# Reading a nanobody interface on a DUF3658 protein, one substitution at a time

## An acidic spot on a helix

One aspartate gives this site its character: it sits on a helix of the target, and two separate loops of the binder meet there. The target is a DUF3658 domain-containing protein from *Paraburkholderia domus*, and the binder is a nanobody, a single antibody domain that reaches its target with three loops, CDR1, CDR2 and CDR3.

Target sequence: MKKDLEGNRSSARSFALTPSQQGIVDKLDEPALREIDAAILKNVSQDWRKVAMVVGLAMLELKNRVRGIPDVFYSQRVTVLAEQGSIEASGDLMQMQQCEVRLRSRQ

Starting nanobody: EVQLVESGGGLVQAGGSLGLSCSASGLTSSIYAMGWYRQAPGKQREFVARIYSNGIINYADTVKGRFTISRDNAKNTVYLQMNSLKPEDTAVYYCSSRTRSLKEYWGQGTLVTVSS

The predicted pose of the binder on its target:
Amino acid sequence: MKKDLEGNRSSARSFALTPSQQGIVDKLDEPALREIDAAILKNVSQDWRKVAMVVGLAMLELKNRVRGIPDVFYSQRVTVLAEQGSIEASGDLMQMQQCEVRLRSRQ
Amino acid sequence: EVQLVESGGGLVQAGGSLGLSCSASGLTSSIYAMGWYRQAPGKQREFVARIYSNGIINYADTVKGRFTISRDNAKNTVYLQMNSLKPEDTAVYYCSSRTRSLKEYWGQGTLVTVSS
């Protein structure tokens, strides 16, 4: 695996949203987007945790309220939260099974 | 789709100031961030500043303390105030917007030239 084409890393954005999915997520209203972000943050702790686990738990919490939103979008929201400084990330955020996150501020 | 139009570029002497603006039109309700990048001749495009819809702002280290990004919520317009300009700030400045799905849209750019 390590060598097969050197991680063309399975191509850039191999987990990108389809055009149909892009349309759906771009039309999400602000309350739905806030619910997704909140569910993500609720499942991030002071200890390192895999993004895939955080995403899975957030999706499970919202399964009856926010439907049809793919896990790739949840991982994209994790990227946004890290860019904004709400959480810390270690590893490649586009590789949710390998990347870890934790809450940024620890006193 | 989103269209972005920059304005405010021009020639300015080192130590001077210049303000850029960028107006967004089209499907602007999907925009969650707007910002500025720049590209000097022979160099790669680099991040300058970004403002998110929740008010969070990020700056590149090379411009902190000299540049200020702001947004007029009523006009879907982002501004870049550039102070204490240096010849190294000479570049084409691009406005960018990013939608919730992380799709990026780019303006055509406005040239800023800082002469010594």

Structures and outcomes alike are computed, and no experiment stands behind them, so whether any of these designs really binds is unknown.

The aspartate is the target's D26. In the starting model, the binder's S30 (CDR1) lies against it, while R100 and S101 (CDR3) both hydrogen-bond to it. Further along, the target's E83 receives a hydrogen bond from Y52 (CDR2) and a salt bridge from R98 (CDR3). Each mutant below is compared with the current lead, the best design so far, which at first is the starting nanobody.

## CDR3 and CDR2 across the helices

How would you rate S101T for affinity: positive, negative or null? Negative, most likely, by the model's prediction. In CDR3 of the current lead, S101 rests on the target's Q22 and hydrogen-bonds to D26 through both its backbone and its side chain. T101 has no reliably modelled position. Threonine keeps the hydroxyl, so the extra bulk is a possible reason. S101 stays.

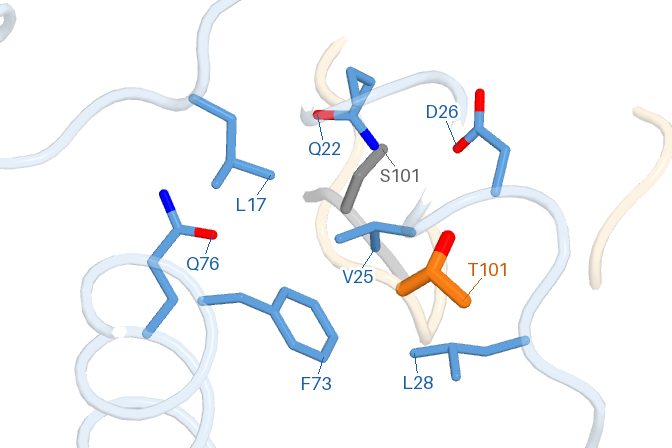
S101T in close-up, with the old side chain in gray, the new one in orange and target residues, including Q22 and D26, in blue. Only one of the repeated predictions is pictured each time, with dashes for its possible hydrogen bonds; the discussion ignores those that don't recur across predictions.

Is the R50Y/N58A mutant predicted to be the better binder? No, it is predicted to be worse. Both CDR2 residues only graze the target's E83 in the current lead, and neither replacement is placed dependably. Swapping R50 for tyrosine removes a positive charge near an acidic residue, which may matter, but the two substitutions arrive together and neither can be blamed alone. Both original residues stay.

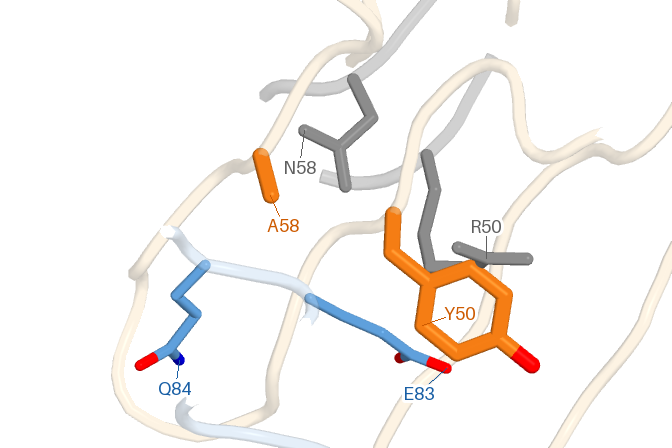
R50Y and N58A in close-up, near target residues E83 and Q84.

Would L102D compromise the binder's hold on the target? Yes, that is the prediction. L102, in CDR3, lies against the target's Q76, and the model finds no dependable place for D102. Aspartate brings a charge and gives up most of leucine's greasy surface, a likely reason for the loss. L102 stays.

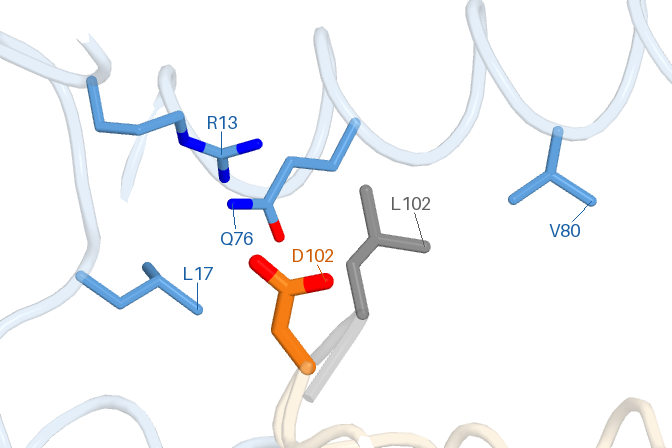
L102D laid onto the earlier design's model, with target residues R13, L17, Q76 and V80.

Is the S101I mutant a stronger binder than the current lead? No, it is predicted to be weaker. This is the serine that touches Q22 and hydrogen-bonds to D26, and I101, like T101 before it, has no trustworthy placement. Isoleucine is bulkier and has no hydroxyl, so it cannot replace the side-chain hydrogen bond to D26; that probably counts against it. The serine remains.

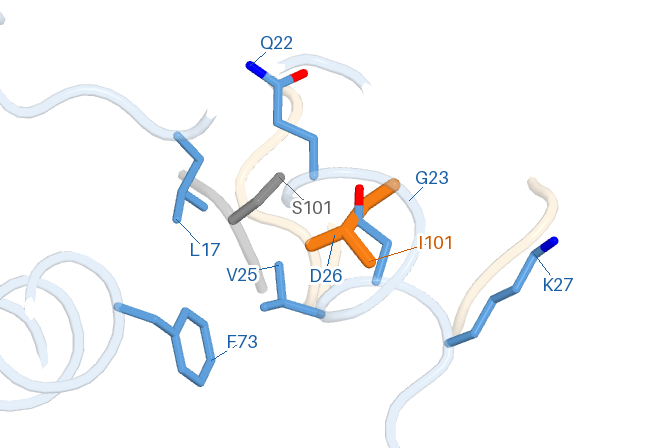
S101I laid onto the earlier design's model, around target residues Q22, V25, D26 and F73.

Is S30D/Y52D an upgrade for binding? No, the prediction makes it a downgrade. S30 rests against D26, while Y52 hydrogen-bonds to E83 and lies along Q84. Neither new aspartate is reliably placed. Each substitution sets a negative charge near an acidic target residue, so repulsion is a fair inference, though the pair cannot show which change costs more. The current lead is still the starting design.

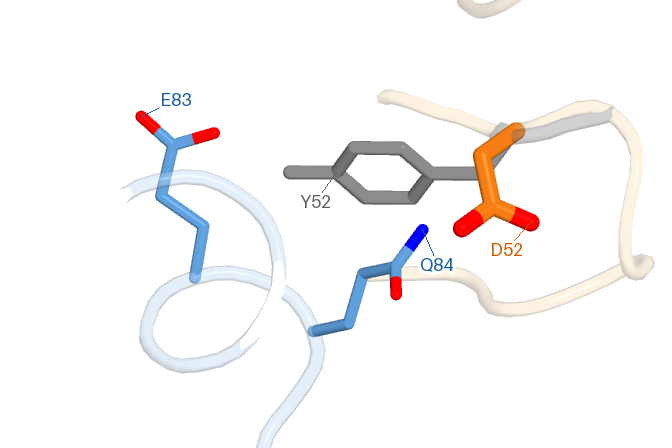
Y52D, from the S30D/Y52D mutant, laid onto the earlier design's model beside target residues E83 and Q84.

## CDR1 beside V80 and D26

Is the Y32G mutant an improvement over the current lead? Yes, and a large one by prediction. Y32 lies against the target's V80, whereas G32 has no steady contact at all, so the gain must come from elsewhere. In CDR3, R100 now reaches the backbone of V25 and rests on F73, and the side chain of S101 hydrogen-bonds to Q22. In exchange, the backbone hydrogen bonds from R100 and S101 to D26 disappear. Perhaps removing the bulky ring lets CDR3 settle differently. Y32G is carried forward.

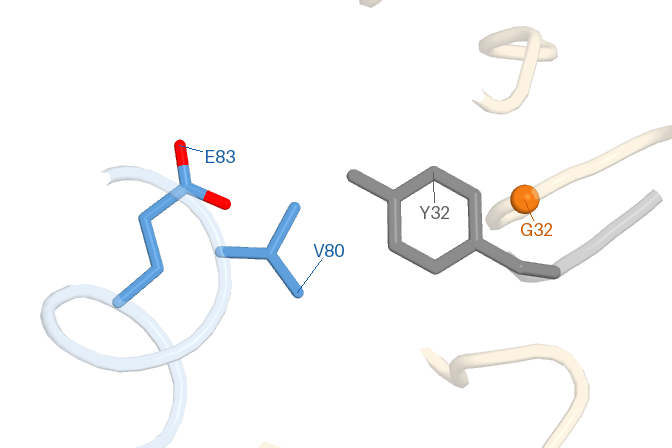
Y32G in close-up, near target residues V80 and E83.

How would you rate S30N: positive, negative or null? Negative, most likely, in the predicted ranking. In the current lead S30 only brushes D26, while N30 lies more fully against it. More contact with a worse outcome is a useful warning, and the contacts do not explain it. S30 stays.

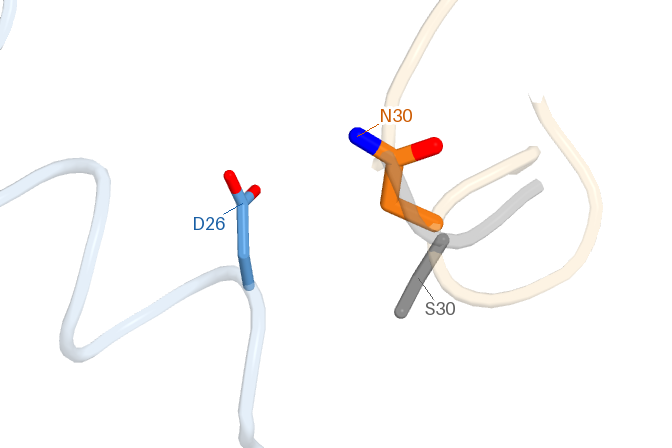
S30N in close-up, beside target residue D26.

Is the S30T mutant predicted to be the better binder? No, it is predicted to be comparable. T30 looks busier than S30: it rests on D26, hydrogen-bonds to it through its own backbone, and reaches D26's backbone with its side chain. R100 also gains a hydrogen bond to that backbone. Yet none of this lifts the prediction, and the contacts do not say why. The current lead keeps serine.

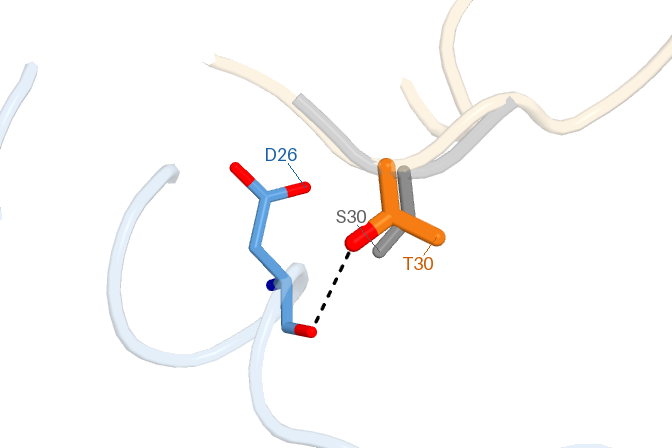
S30T in close-up, beside target residue D26.

## CDR2 along E83 and Q84, CDR3 near F73

Would Y52N/I56T compromise the hold on the target? Yes, severely, according to the prediction. Y52 rests on V80 and Q84 and hydrogen-bonds to E83, and I56 also lies against Q84. Neither replacement is confidently positioned. Both new side chains are smaller and more polar, so lost surface contact is a plausible cause, shared between them for now. Y52 and I56 stay.

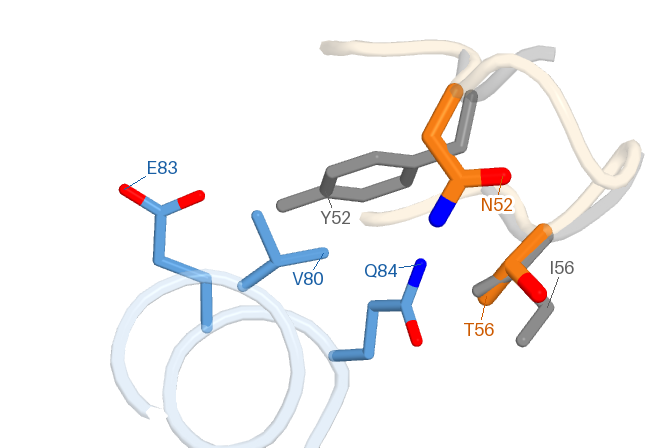
Y52N and I56T laid onto the earlier design's model, near target residues V80, E83 and Q84.

Is the R100Y mutant a stronger binder than the current lead? Yes, it is predicted to be stronger. R100 has a salt bridge with the target's E30, hydrogen bonds to the backbones of V25 and L28, and contact with L28 and F73. Y100 gives up the salt bridge and those hydrogen bonds, but lies against L28, L33 and F73 and forms a backbone hydrogen bond to R77. An aromatic ring plausibly suits such greasy neighbors better than a charge does.

Around it, N54 now hydrogen-bonds to Q84, L102 to Q76 through its backbone, and K103 rests on Q22, while S101 loses a backbone hydrogen bond to Q76. R100Y joins Y32G in the current lead.

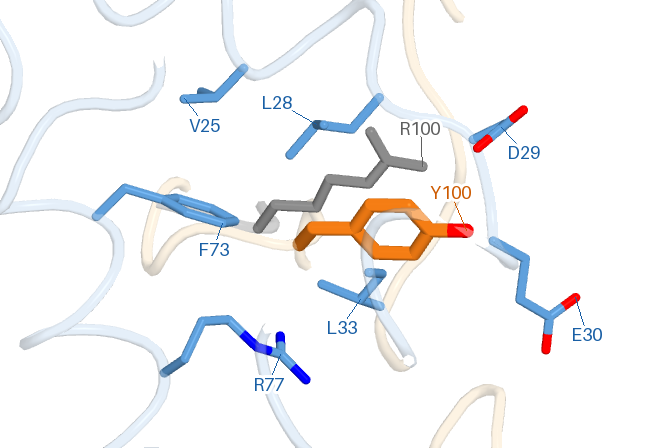
R100Y in close-up, among target residues V25, L28, E30, L33, F73 and R77.

Is N54S an upgrade? No, it is predicted to be a sideways move. N54, in CDR2, hydrogen-bonds to Q84, and S54 hardly reaches that residue. Since losing the bond leaves the ranking about the same, it probably contributes little here. N54 is retained.

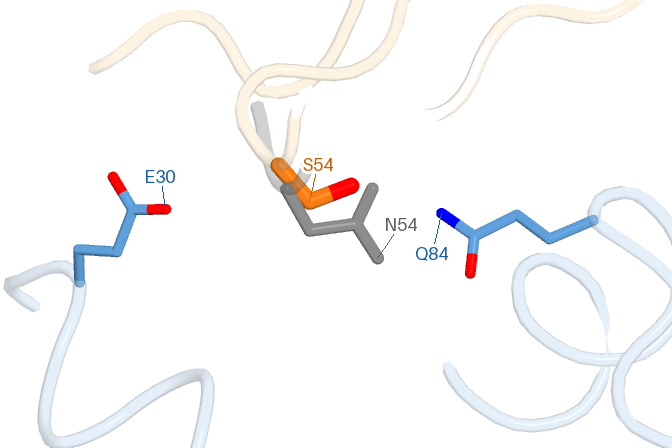
N54S in close-up, near target residues E30 and Q84.

Is the Y100D mutant an improvement over the current lead? No, it is a long step backward by prediction. Y100 lies against L28, L33 and F73, and D100 has no dependable placement. A small, charged side chain cannot replace the ring's contact with those hydrophobic residues, which is the likely reason. Y100 stays.

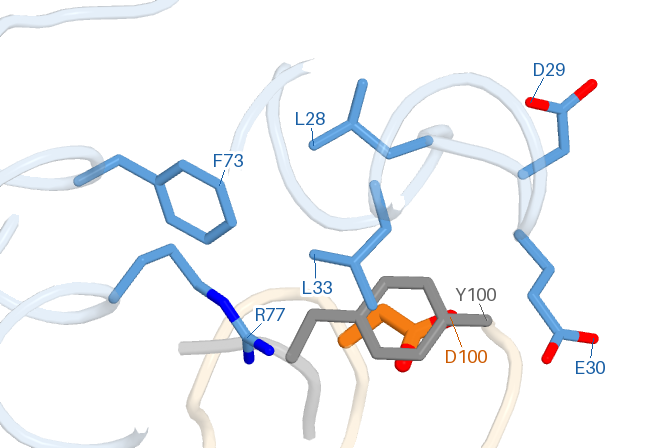
Y100D laid onto the earlier design's model, among target residues L28, L33, F73 and R77.

How would you rate Y100F/S101W: positive, negative or null? Negative, most likely, and strongly so in the prediction. F100 keeps the contacts with L28, L33 and F73 but loses the backbone hydrogen bond to R77. W101 spreads over L17, Q22, V25, D26 and F73, yet gives up the serine's hydrogen bond to Q22. Nearby, L102 loses its hydrogen bond to Q76 and K103 its contact with Q22. The large tryptophan may disturb its neighbors, but the two changes are not separated. Neither is kept.

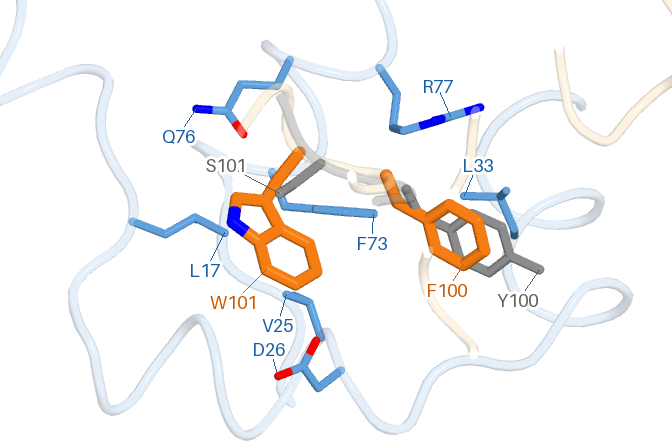
Y100F and S101W in close-up, among target residues L17, V25, D26, L33 and F73.

Is the S101A/E104Y mutant predicted to be the better binder? No, it is predicted to be far worse. A101 still rests on F73 but lacks the hydroxyl that hydrogen-bonds to Q22. Position 104 has no steady target contact before or after. Y100 also loses touch with L28, L102 its hydrogen bond to Q76, and K103 its contact with Q22. The missing hydroxyl may contribute, though the pairing leaves the blame open. The current lead keeps S101 and E104.

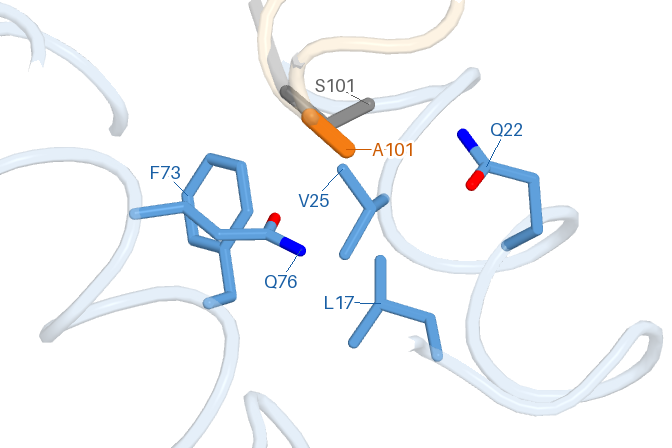
S101A, from the S101A/E104Y mutant, in close-up near target residues Q22, V25, F73 and Q76.

Would Y52G compromise the binder's hold? Yes, and heavily, by prediction. Here position 52 changes alone. Y52 lies against V80 and Q84 and hydrogen-bonds to E83, whereas G52 is not reliably placed. Glycine has no side chain to offer any of those contacts, the most likely reason for the drop. Y52 stays.

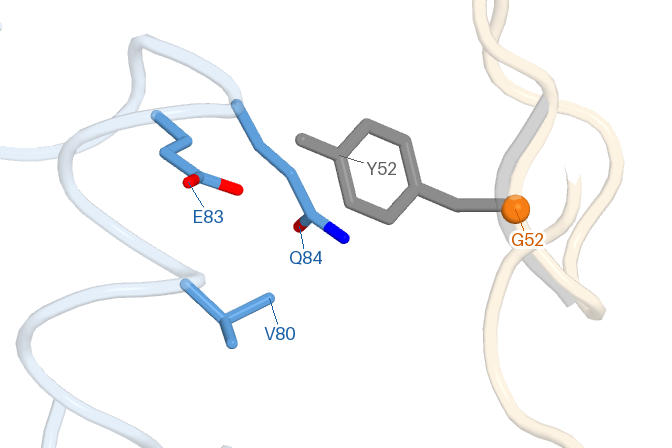
Y52G laid onto the earlier design's model, near target residues V80, E83 and Q84.

## CDR1 facing R77

Is the G32D/K103T mutant a stronger binder than the current lead? Yes, it is predicted to be stronger. D32 forms a salt bridge with the target's R77, where G32 has no steady contact, and T103 only skims Q22 and D26, where K103 rests on Q22. S30 gains hydrogen bonds to the backbones of D26 and L28, and Y52 now lies against E83. On the other side, Y100 loses its backbone hydrogen bond to R77, and S101 its contacts with Q22 and F73. Opposite charges meeting at R77 offer a likely reason, but K103T might also contribute. Both substitutions are carried forward.

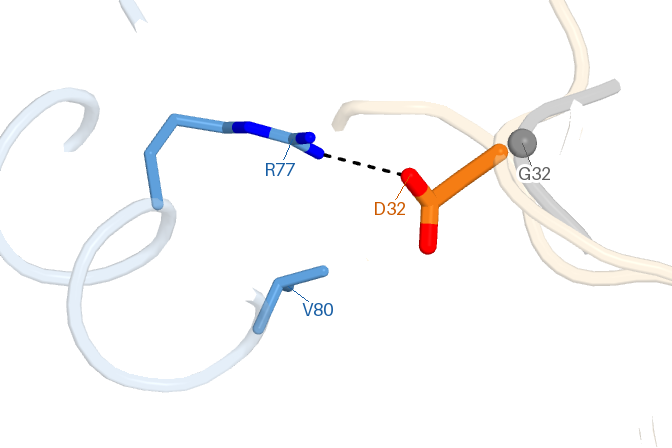
G32D, from the G32D/K103T mutant, in close-up near target residues R77 and V80.

Is D32Y an upgrade? No, it is predicted to be a steep downgrade. The salt bridge from D32 to R77 goes, and Y32 has no dependable placement. Tyrosine is bulky and carries no negative charge to pair with R77, which probably explains the drop. D32 stays.

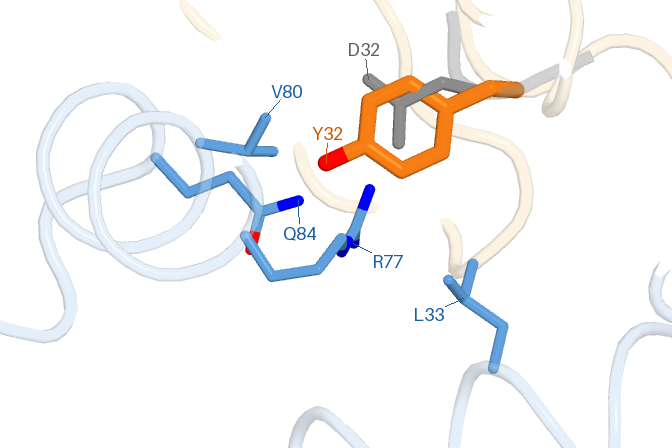
D32Y laid onto the earlier design's model, near target residues L33, R77, V80 and Q84.

Is the D32N mutant an improvement over the current lead? No, it is a large step backward in the prediction. Asparagine is close to aspartate in size, and N32 still hydrogen-bonds to R77, but it has no charge and so no salt bridge. S30 also loses its side-chain hydrogen bond to the backbone of D26. With size nearly constant, the missing charge is the likeliest cause. D32 stays.

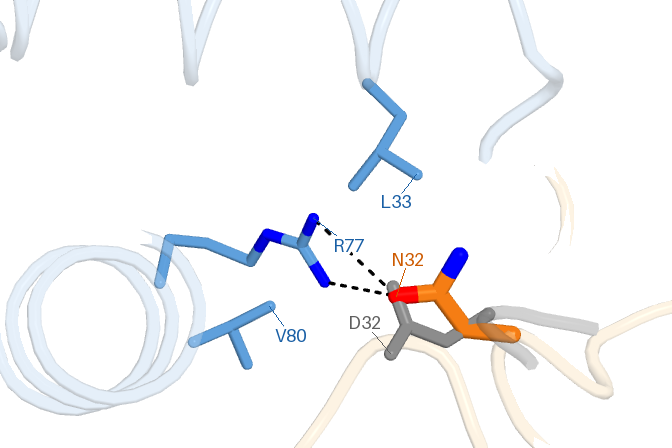
D32N in close-up, near target residues L33, R77 and V80.

## The overall best design

The best design is the G32D/K103T mutant, which is predicted to be far better than the starting nanobody. It differs from the start at three positions: Y32 is now D32, R100 is Y100 and K103 is T103.

Final nanobody: EVQLVESGGGLVQAGGSLGLSCSASGLTSSIDAMGWYRQAPGKQREFVARIYSNGIINYADTVKGRFTISRDNAKNTVYLQMNSLKPEDTAVYYCSSRTYSLTEYWGQGTLVTVSS

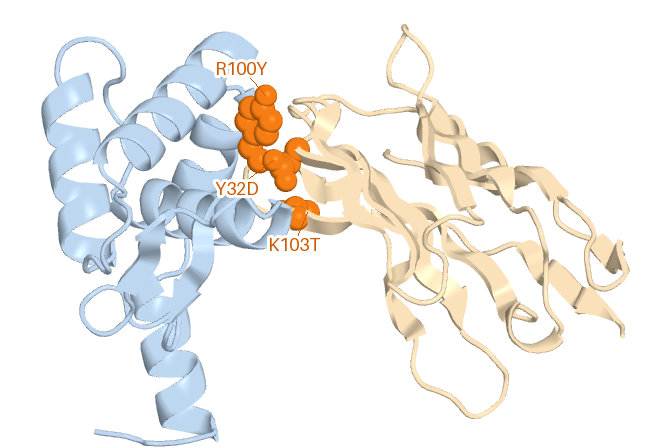
The whole final complex, with the target in pale blue, the binder in pale orange and the side chains that differ from the start as orange spheres.

## What this target wants from a binder

The predictions favor a binder that matches each part of the site with its own chemistry. Facing R77, position 32 favors a negative charge. Glycine outranks tyrosine there in the starting design, and once aspartate is in place, both tyrosine and the uncharged asparagine fall far behind it.

Against L28, L33 and F73, position 100 favors an aromatic ring. Tyrosine outranks arginine, and aspartate fares far worse. Phenylalanine is seen only beside S101W, so it remains an open question.

Along V80, E83 and Q84, position 52 favors tyrosine, which combines a broad ring with a hydrogen bond to E83. Glycine alone is very costly, while aspartate and asparagine fail only in company. In the final model R50 and R98 both form salt bridges with E83, which fits a preference for positive charge there, though R50 is tested only alongside N58 and R98 not at all.

Near Q22 and D26, position 101 favors a small side chain with a hydroxyl. Threonine and isoleucine each rank worse alone; tryptophan and alanine do so in pairs. At position 30, serine and threonine look interchangeable and asparagine looks worse. Position 102 favors leucine over aspartate, position 54 accepts asparagine or serine, and the value of T103 is unresolved.

What to avoid, then, is extra bulk at position 101, an acidic side chain at position 100 or 102, and the loss of the tyrosine at position 52. Counting contacts is not enough either: S30N and Y100F/S101W both add contact with D26, and both are predicted to be worse.